Interviewer: The target is a STAS domain-containing protein from Nocardia.

Target sequence: MNEPRSAILRVERRSQGSAVIVVVDGEVDLASAPLLKTGLAQARQEDPDVLVVDLTAVGFFGSAGLSLLAEASELDQRNSLRVVATGGPLRAIQLAAMDQILQVFVTVEAALGFSE

Starting binder: MLSKKEKAKEVLKEYSGDPKIVKNIDFDKAVEIVRSIKEKIGKPLKVSVSENRILLEDEEFVLILLEVEEGRWDLSLKDR

In silico complex, binder last:
């Protein structure tokens, strides 16, 4: 039996030292964006030195997701926010010119400042 | 004097000679053109992305950025 795929978003938080990594998996649209917003708020309450938003497992990424990143950037008084994006989310960030206000990386390792 | 739609068409015409489409561009060129449109209309565009298609929307028009080959895109304008 074929069922249409529903838009499912999972938001998982992980800690690594003094960093919190918000791992986002699925599709970020108007219906799912509140789940991401909650995950970001919870991560911010931990007051991490670095807050990473990992979008590498995100397919669809629309204006609701971009708006959440902009809001997170506005709240980021400590300049702790780092966004990891490839593919579609990265293209969206670039087309919206948000790469001018966000710290964008292509790997979590880079976002955490690990040089090799 | 010009509507946002006419301003967007003016930009596309500057890049391709066609007010409705610019064909076979790389993504950096697409970003350049979209930024020019944003500057001309003075307002941001609503962006949404899926596998091979990106929509950039205004109340008067929609830009469709379609990947036609790996790394090659067509940028077109449709009326609302």
């Amino acid at each position: 039996m074929n069922e249409p795929r529903s838009a499912i978003l999972r938001v998982e938080r992980r800690s690594q030292g003094s960093a919190v990594i918000v791992v986002v998996d699925g599709e970020v649209d108007l219906a799912s964006a509140p789940l991401l917003k909650t995950g970001l708020a919870q991560a911010r309450q931990e007051d991490p030195d670095v807050l990473v938003v990992d979008l590498t497992a995100v397919g669809f990424f629309g204006s609701a997701g971009l708006s959440l990143l902009a809001e997170a950037s506005e709240l980021d008084q400590r300049n702790s926010l780092r966004v990891v994006a490839t593919g579609g989310p990265l293209r969206a960030i670039q087309l919206a010119a948000m790469d001018q206000i966000l710290q964008v990386f292509v790997t979590v390792e880079a976002a955490l400042g690990f040089s090799e | 004097m010009l509507s946002k739609k006419e301003k967007a068409k003016e930009v596309l015409k500057e890049y391709s000679g066609d007010p409705k489409i610019v064909k076979n561009i790389d993504f950096d060129k697409a970003v350049e053109i979209v930024r020019s449109i944003k500057e001309k209309i003075g307002k941001p565009l609503k962006v949404s992305v899926s596998e091979n298609r990106i929509l950039l929307e205004d109340e008067e028009f929609v830009l469709i950025l379609l990947e036609v080959e790996e790394g090659r895109w067509d940028l077109s304008l449709k009326d609302r």

Designer: Every structure and outcome here is a prediction, and no binding has been measured.

Interviewer: Take V49A, in the binder's second strand. V49 makes a backbone hydrogen bond with the target's F61 and rests against its G88 and A92.

Designer: This variant ranks far better and becomes the parent. Alanine keeps the bond and the G88 contact but gives up A92. Space may be tight here, so a smaller side chain could let the strand settle more comfortably.

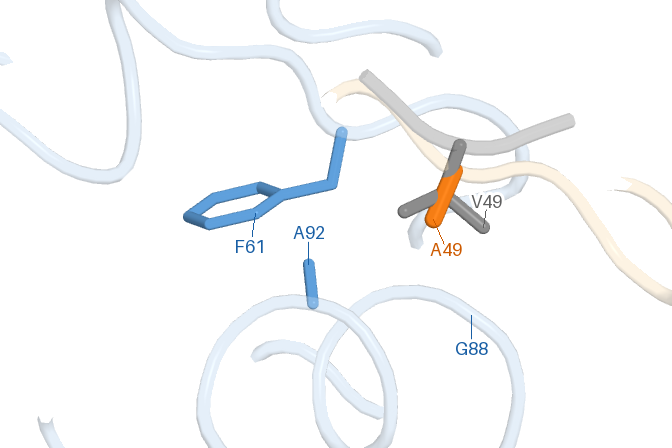
V49A beside target F61, G88 and A92, with the old side chain gray, the new one orange and target residues blue. Throughout, dashed lines are the polar contacts of just the one model drawn; the description keeps to bonds found in a majority of the models.

Interviewer: What about L56W? That leucine, in the third strand, lies against the target's L95.

Designer: It ranks far worse, so leucine stays. No reliable binding arrangement emerges, perhaps because tryptophan is too bulky to fit beside L95.

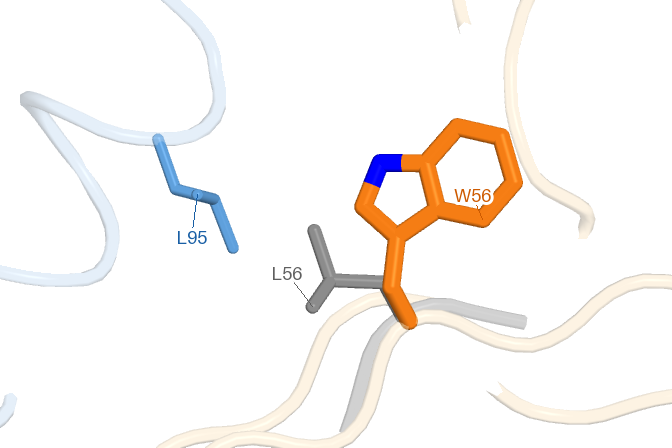
L56W with target L95.

Interviewer: S48A changes a second-strand serine that touches the target's F60.

Designer: The ranking holds about level, and the parent is kept. Alanine also touches F60, suggesting the hydroxyl is dispensable. Elsewhere, binder V31 and R35 gain contacts while K38 and K46 lose some.

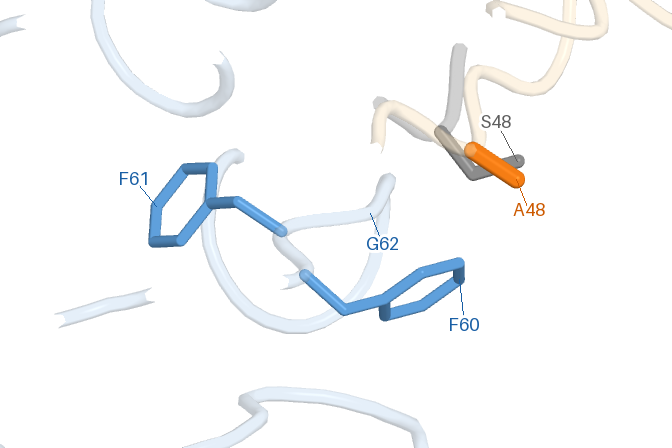
S48A with target F60, F61 and G62.

Interviewer: And S50R? On the same strand, S50 only grazes the target's G59, F60 and G88.

Designer: That ranks better and is carried forward. Arginine forms a salt bridge with target E27 and lies against F60, while binder V47 gains a hydrogen bond to target S63 and K46 slips from that residue. Length and positive charge together probably explain the gain.

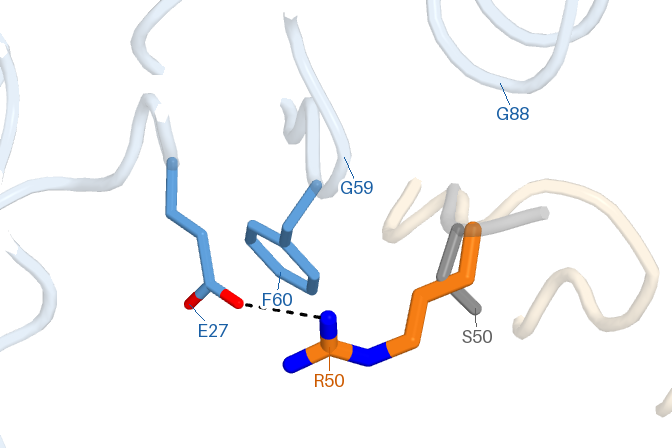
S50R with target E27, G59, F60 and G88.

Interviewer: L65Q replaces a fourth-strand leucine that contacts the target's L95.

Designer: The variant is dropped, ranking far worse. Glutamine scarcely reaches L95, and binder V47 loses its extra bond to target S63, though it picks up A96. A polar amide is probably a poor match for this hydrophobic cluster.

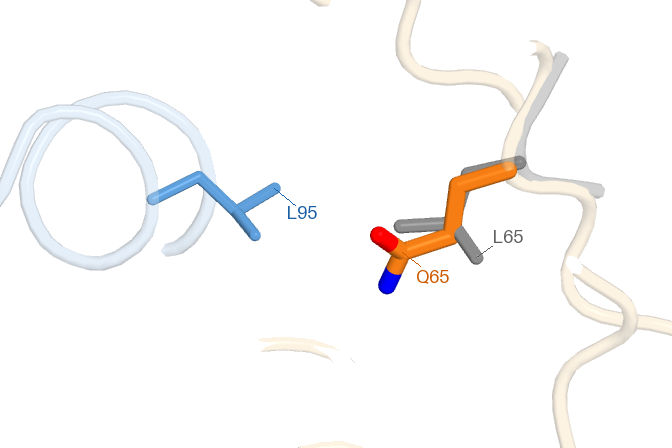
L65Q with target L95.

Interviewer: How does V31F/V47H fare? V31, in the second helix, touches target Q94. V47, in the second strand, hydrogen-bonds to target S63 and sits against L66 and A92.

Designer: Far worse than the parent, which stays. F31 now meets L95, and binder V34 loses it. H47 keeps the backbone pairing with S63 and the L66 contact, but loses the extra bond and trades A92 for L95 and A96. Crowding is plausible, from either change or both.

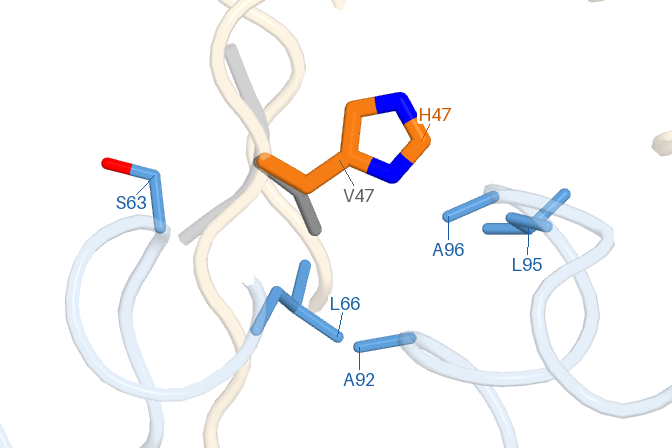
V47H with target S63, L66, A92, L95 and A96.

Interviewer: S48D puts an acid in place of the serine touching target F60.

Designer: It ranks worse and is set aside. The F60 contact survives, so the contacts don't explain the drop. Since alanine is tolerated, the cost may come from placing a charge beside an aromatic ring.

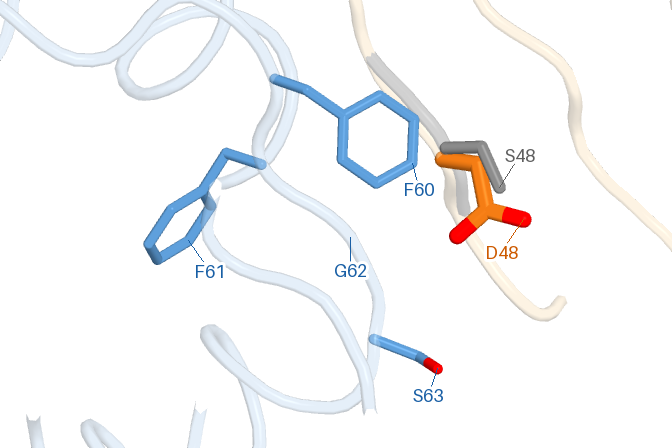
S48D with target F60, F61, G62 and S63.

Interviewer: Consider K46F/L55S. K46, in the second strand, just brushes target S63, and L55, in the third, has no lasting contact with the target.

Designer: The pair ranks better, giving a new parent. F46 lies against target L30 and S63, binder V47 adds target G62, and S55 remains out of contact. An aromatic ring covering a leucine is a plausible gain, but neither change is tested alone.

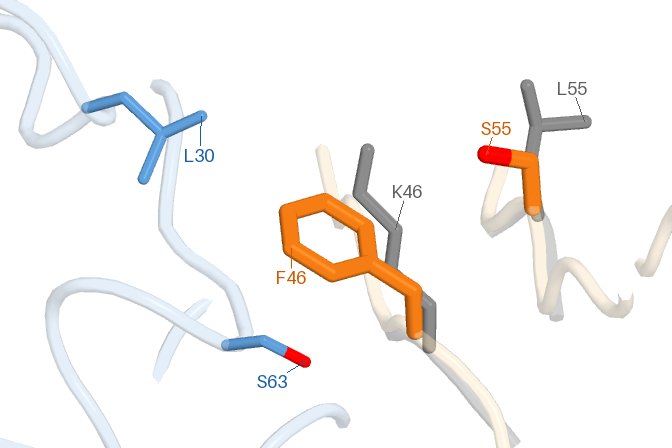
K46F/L55S with target L30 and S63.

Interviewer: What does R50N do? The arginine pairs with target E27 and leans on F60.

Designer: Asparagine ranks worse, so arginine remains. Like the original serine, it only skims target G59, F60 and G88, apparently lacking the reach and charge to engage E27.

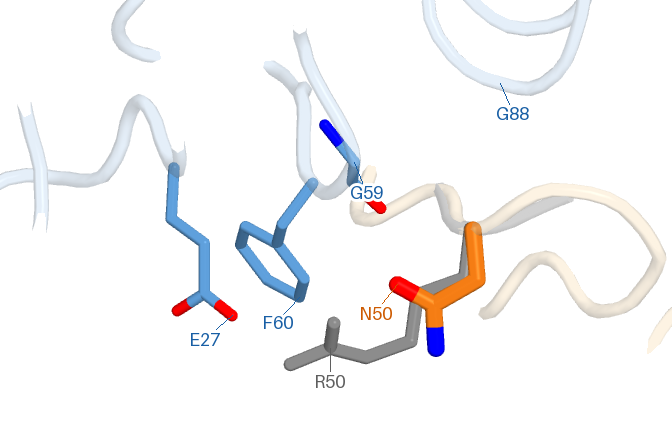
R50N with target E27, G59, F60 and G88.

Interviewer: V47A/A49I alters both residues that pair with the target's backbone. V47 bonds to target S63 and touches G62, L66 and A92, while A49 bonds to F61 and touches G88.

Designer: This ranks far worse and is discarded. The complex has no dependable predicted structure. Isoleucine may crowd a site where alanine beats valine, and shrinking V47 may leave a gap, but the effects can't be separated.

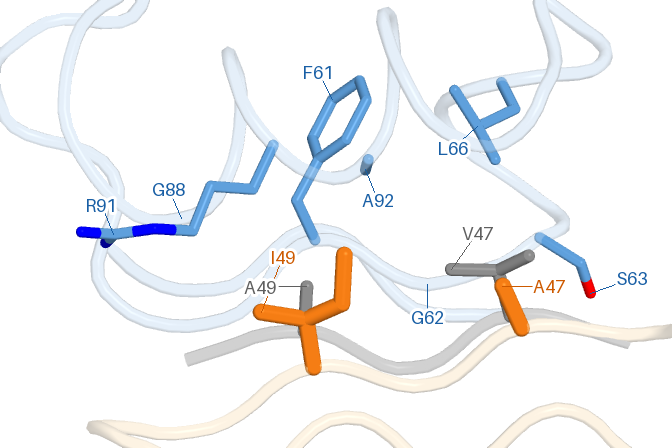
V47A/A49I with target F61, G62, S63, L66, G88, R91 and A92.

Interviewer: And W73E? In the parent, this fifth-strand tryptophan makes only glancing contact with target R91.

Designer: The parent stands, as the variant ranks far worse. No convincing placement on the target appears, despite the opposite charges. So light a contact doesn't explain that; the tryptophan may instead support the binder's own fold.

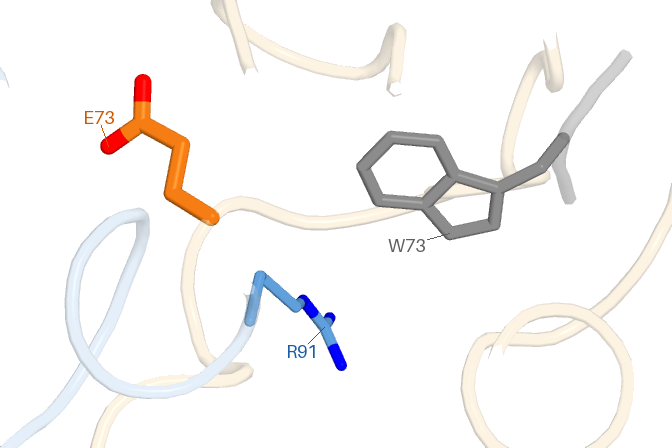
W73E with target R91, the variant overlaid on the earlier design's pose.

Interviewer: In F27E/L56V, F27 from the binder's second helix covers target R91, Q94 and L95, and L56 also meets L95.

Designer: Together they rank far worse, and neither is kept. The binding arrangement becomes uncertain. Both changes remove hydrophobic surface around L95, and one adds a charge, so either could be responsible.

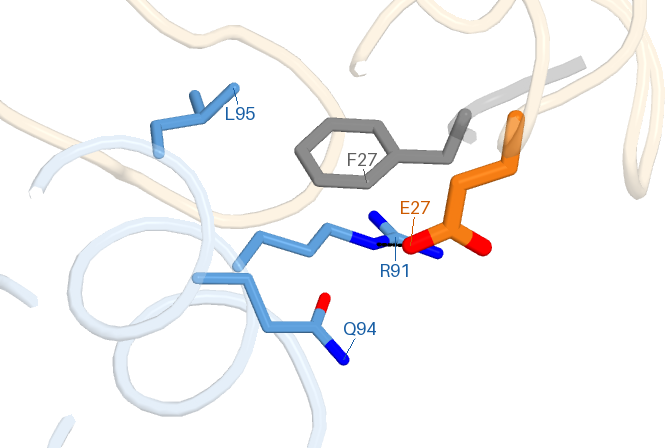
F27E with target R91, Q94 and L95.

Interviewer: What of I54L/L65V? I54, in the third strand, contacts target R91 and L95, and L65 contacts L95.

Designer: There is little to choose between this and the parent, which is retained. Both new residues still meet L95, and L54 keeps R91 and adds A92, while binder V47 loses target G62. Set beside L65Q, this suggests that staying hydrophobic matters more here than exact shape.

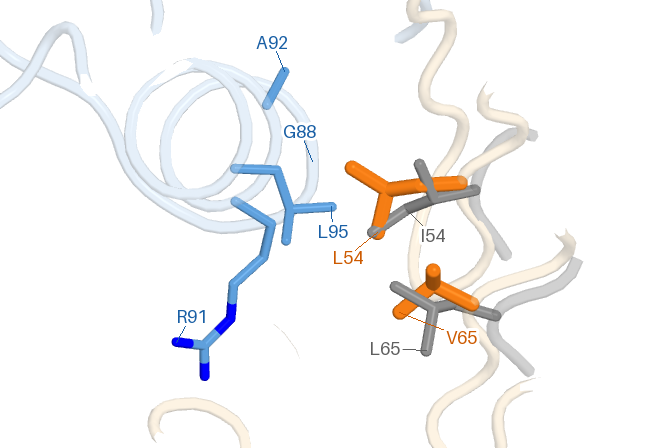
I54L/L65V with target G88, R91, A92 and L95.

Interviewer: Now K38E/E51F. K38, in the second helix, hydrogen-bonds to the backbone of target L95. E51, in a loop, lightly touches target G87 and G88.

Designer: These rank worse and aren't adopted. E38 has no stable contact, and F51 only grazes target G59 and G88. Binder R35 gains bonds to the backbone of Q94 and L95, but V31 loses Q94, and V47 loses G62 and its extra S63 bond. Glutamate cannot donate lysine's hydrogen bond, which may contribute, though the phenylalanine could too.

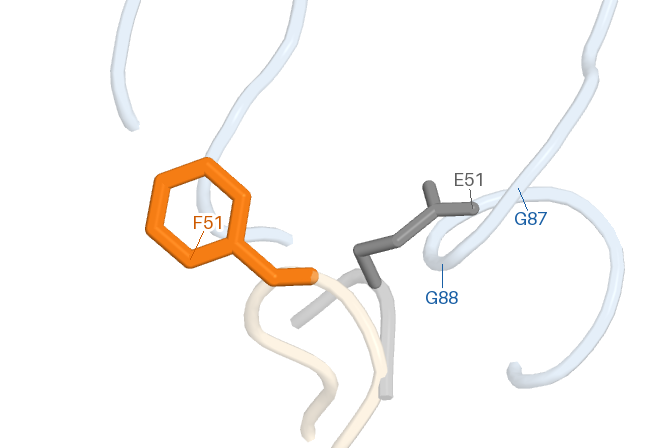
E51F with target G87 and G88.

Interviewer: A30H enlarges a second-helix alanine that hardly reaches target L95.

Designer: Histidine ranks worse, leaving alanine in place. Its contact with L95 is just as faint, so the interface offers no clear explanation. It may fit poorly within the binder itself.

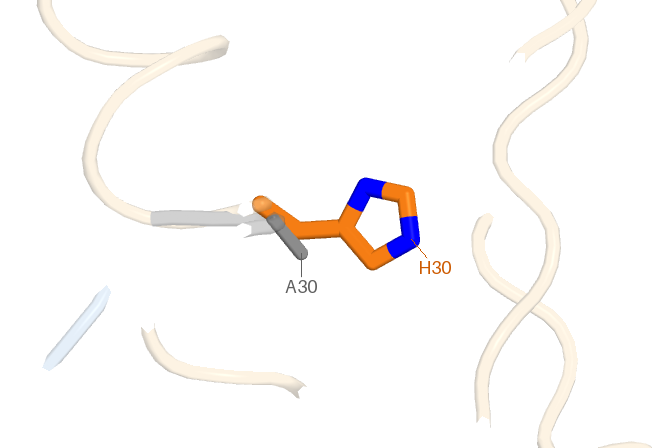
A30H, with no target residue near enough to draw.

Interviewer: How about R50D, reversing the charge of the residue that contacts target E27 and F60?

Designer: The variant ranks worse and is passed over. Aspartate loses the salt bridge and merely brushes target G59, F60 and G88, and binder V47 loses G62. Serine and asparagine also trail arginine, so the missing pairing is a likelier cause than repulsion alone.

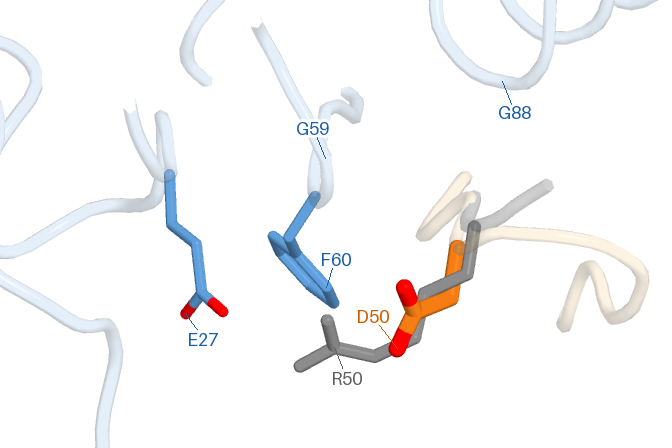
R50D with target E27, G59, F60 and G88.

Interviewer: K20Y changes a loop lysine with no consistent target contact.

Designer: It ranks about the same, and the parent carries on. Tyrosine doesn't engage the target either, which probably explains the indifference.

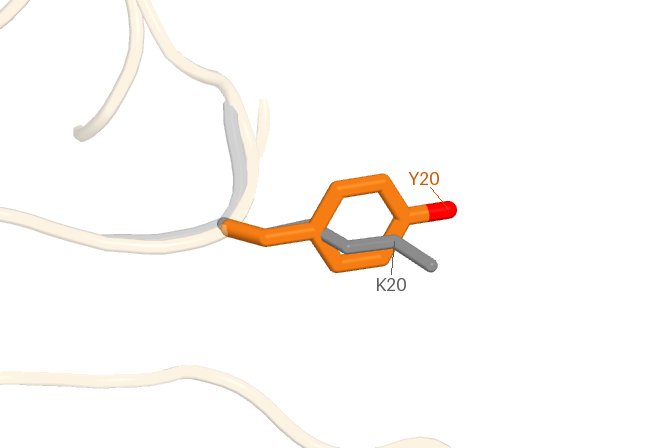
K20Y, with no target residue close enough to show.

Interviewer: Which design comes out best overall?

Designer: The one carrying K46F/V49A/S50R/L55S. It ranks far better than the start, and its interface is predicted with confidence.

Its sequence is: MLSKKEKAKEVLKEYSGDPKIVKNIDFDKAVEIVRSIKEKIGKPLFVSARENRISLEDEEFVLILLEVEEGRWDLSLKDR

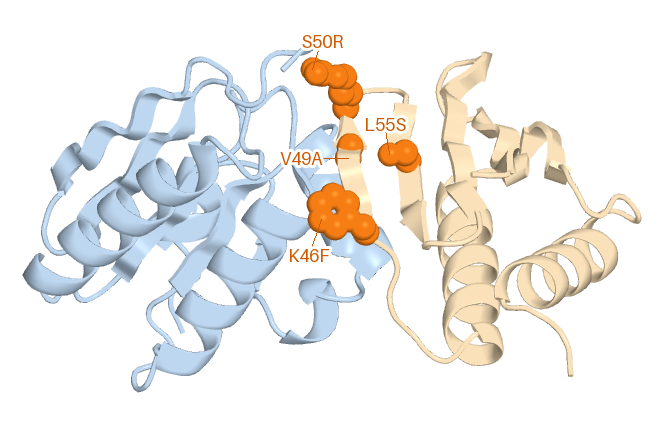
The whole final complex, with the target pale blue, the binder pale orange and side chains that differ from the start as orange spheres.

Interviewer: So what does this target want from a binder?

Designer: The predictions favor a strand that pairs with the backbone of target F61 and S63. Along that binder strand, they favor valine at 47, a small neutral residue at 48, alanine at 49 against target G88, and arginine at 50 to reach target E27 and F60. Phenylalanine at 46, over target L30, belongs to the best design, though it shares the credit with L55S.

They also favor a hydrophobic cradle for target L95, built from binder F27, V31, V34, I54, L56 and L65, with K38 bonding to that leucine's backbone. Modest hydrophobic swaps at 54 and 65 are tolerated together, and binder A30 and W73 are worth keeping despite their faint contacts. The things to avoid are extra bulk at 49 or 56, an acid at 48, a short side chain at 50, and polar replacements within the cradle.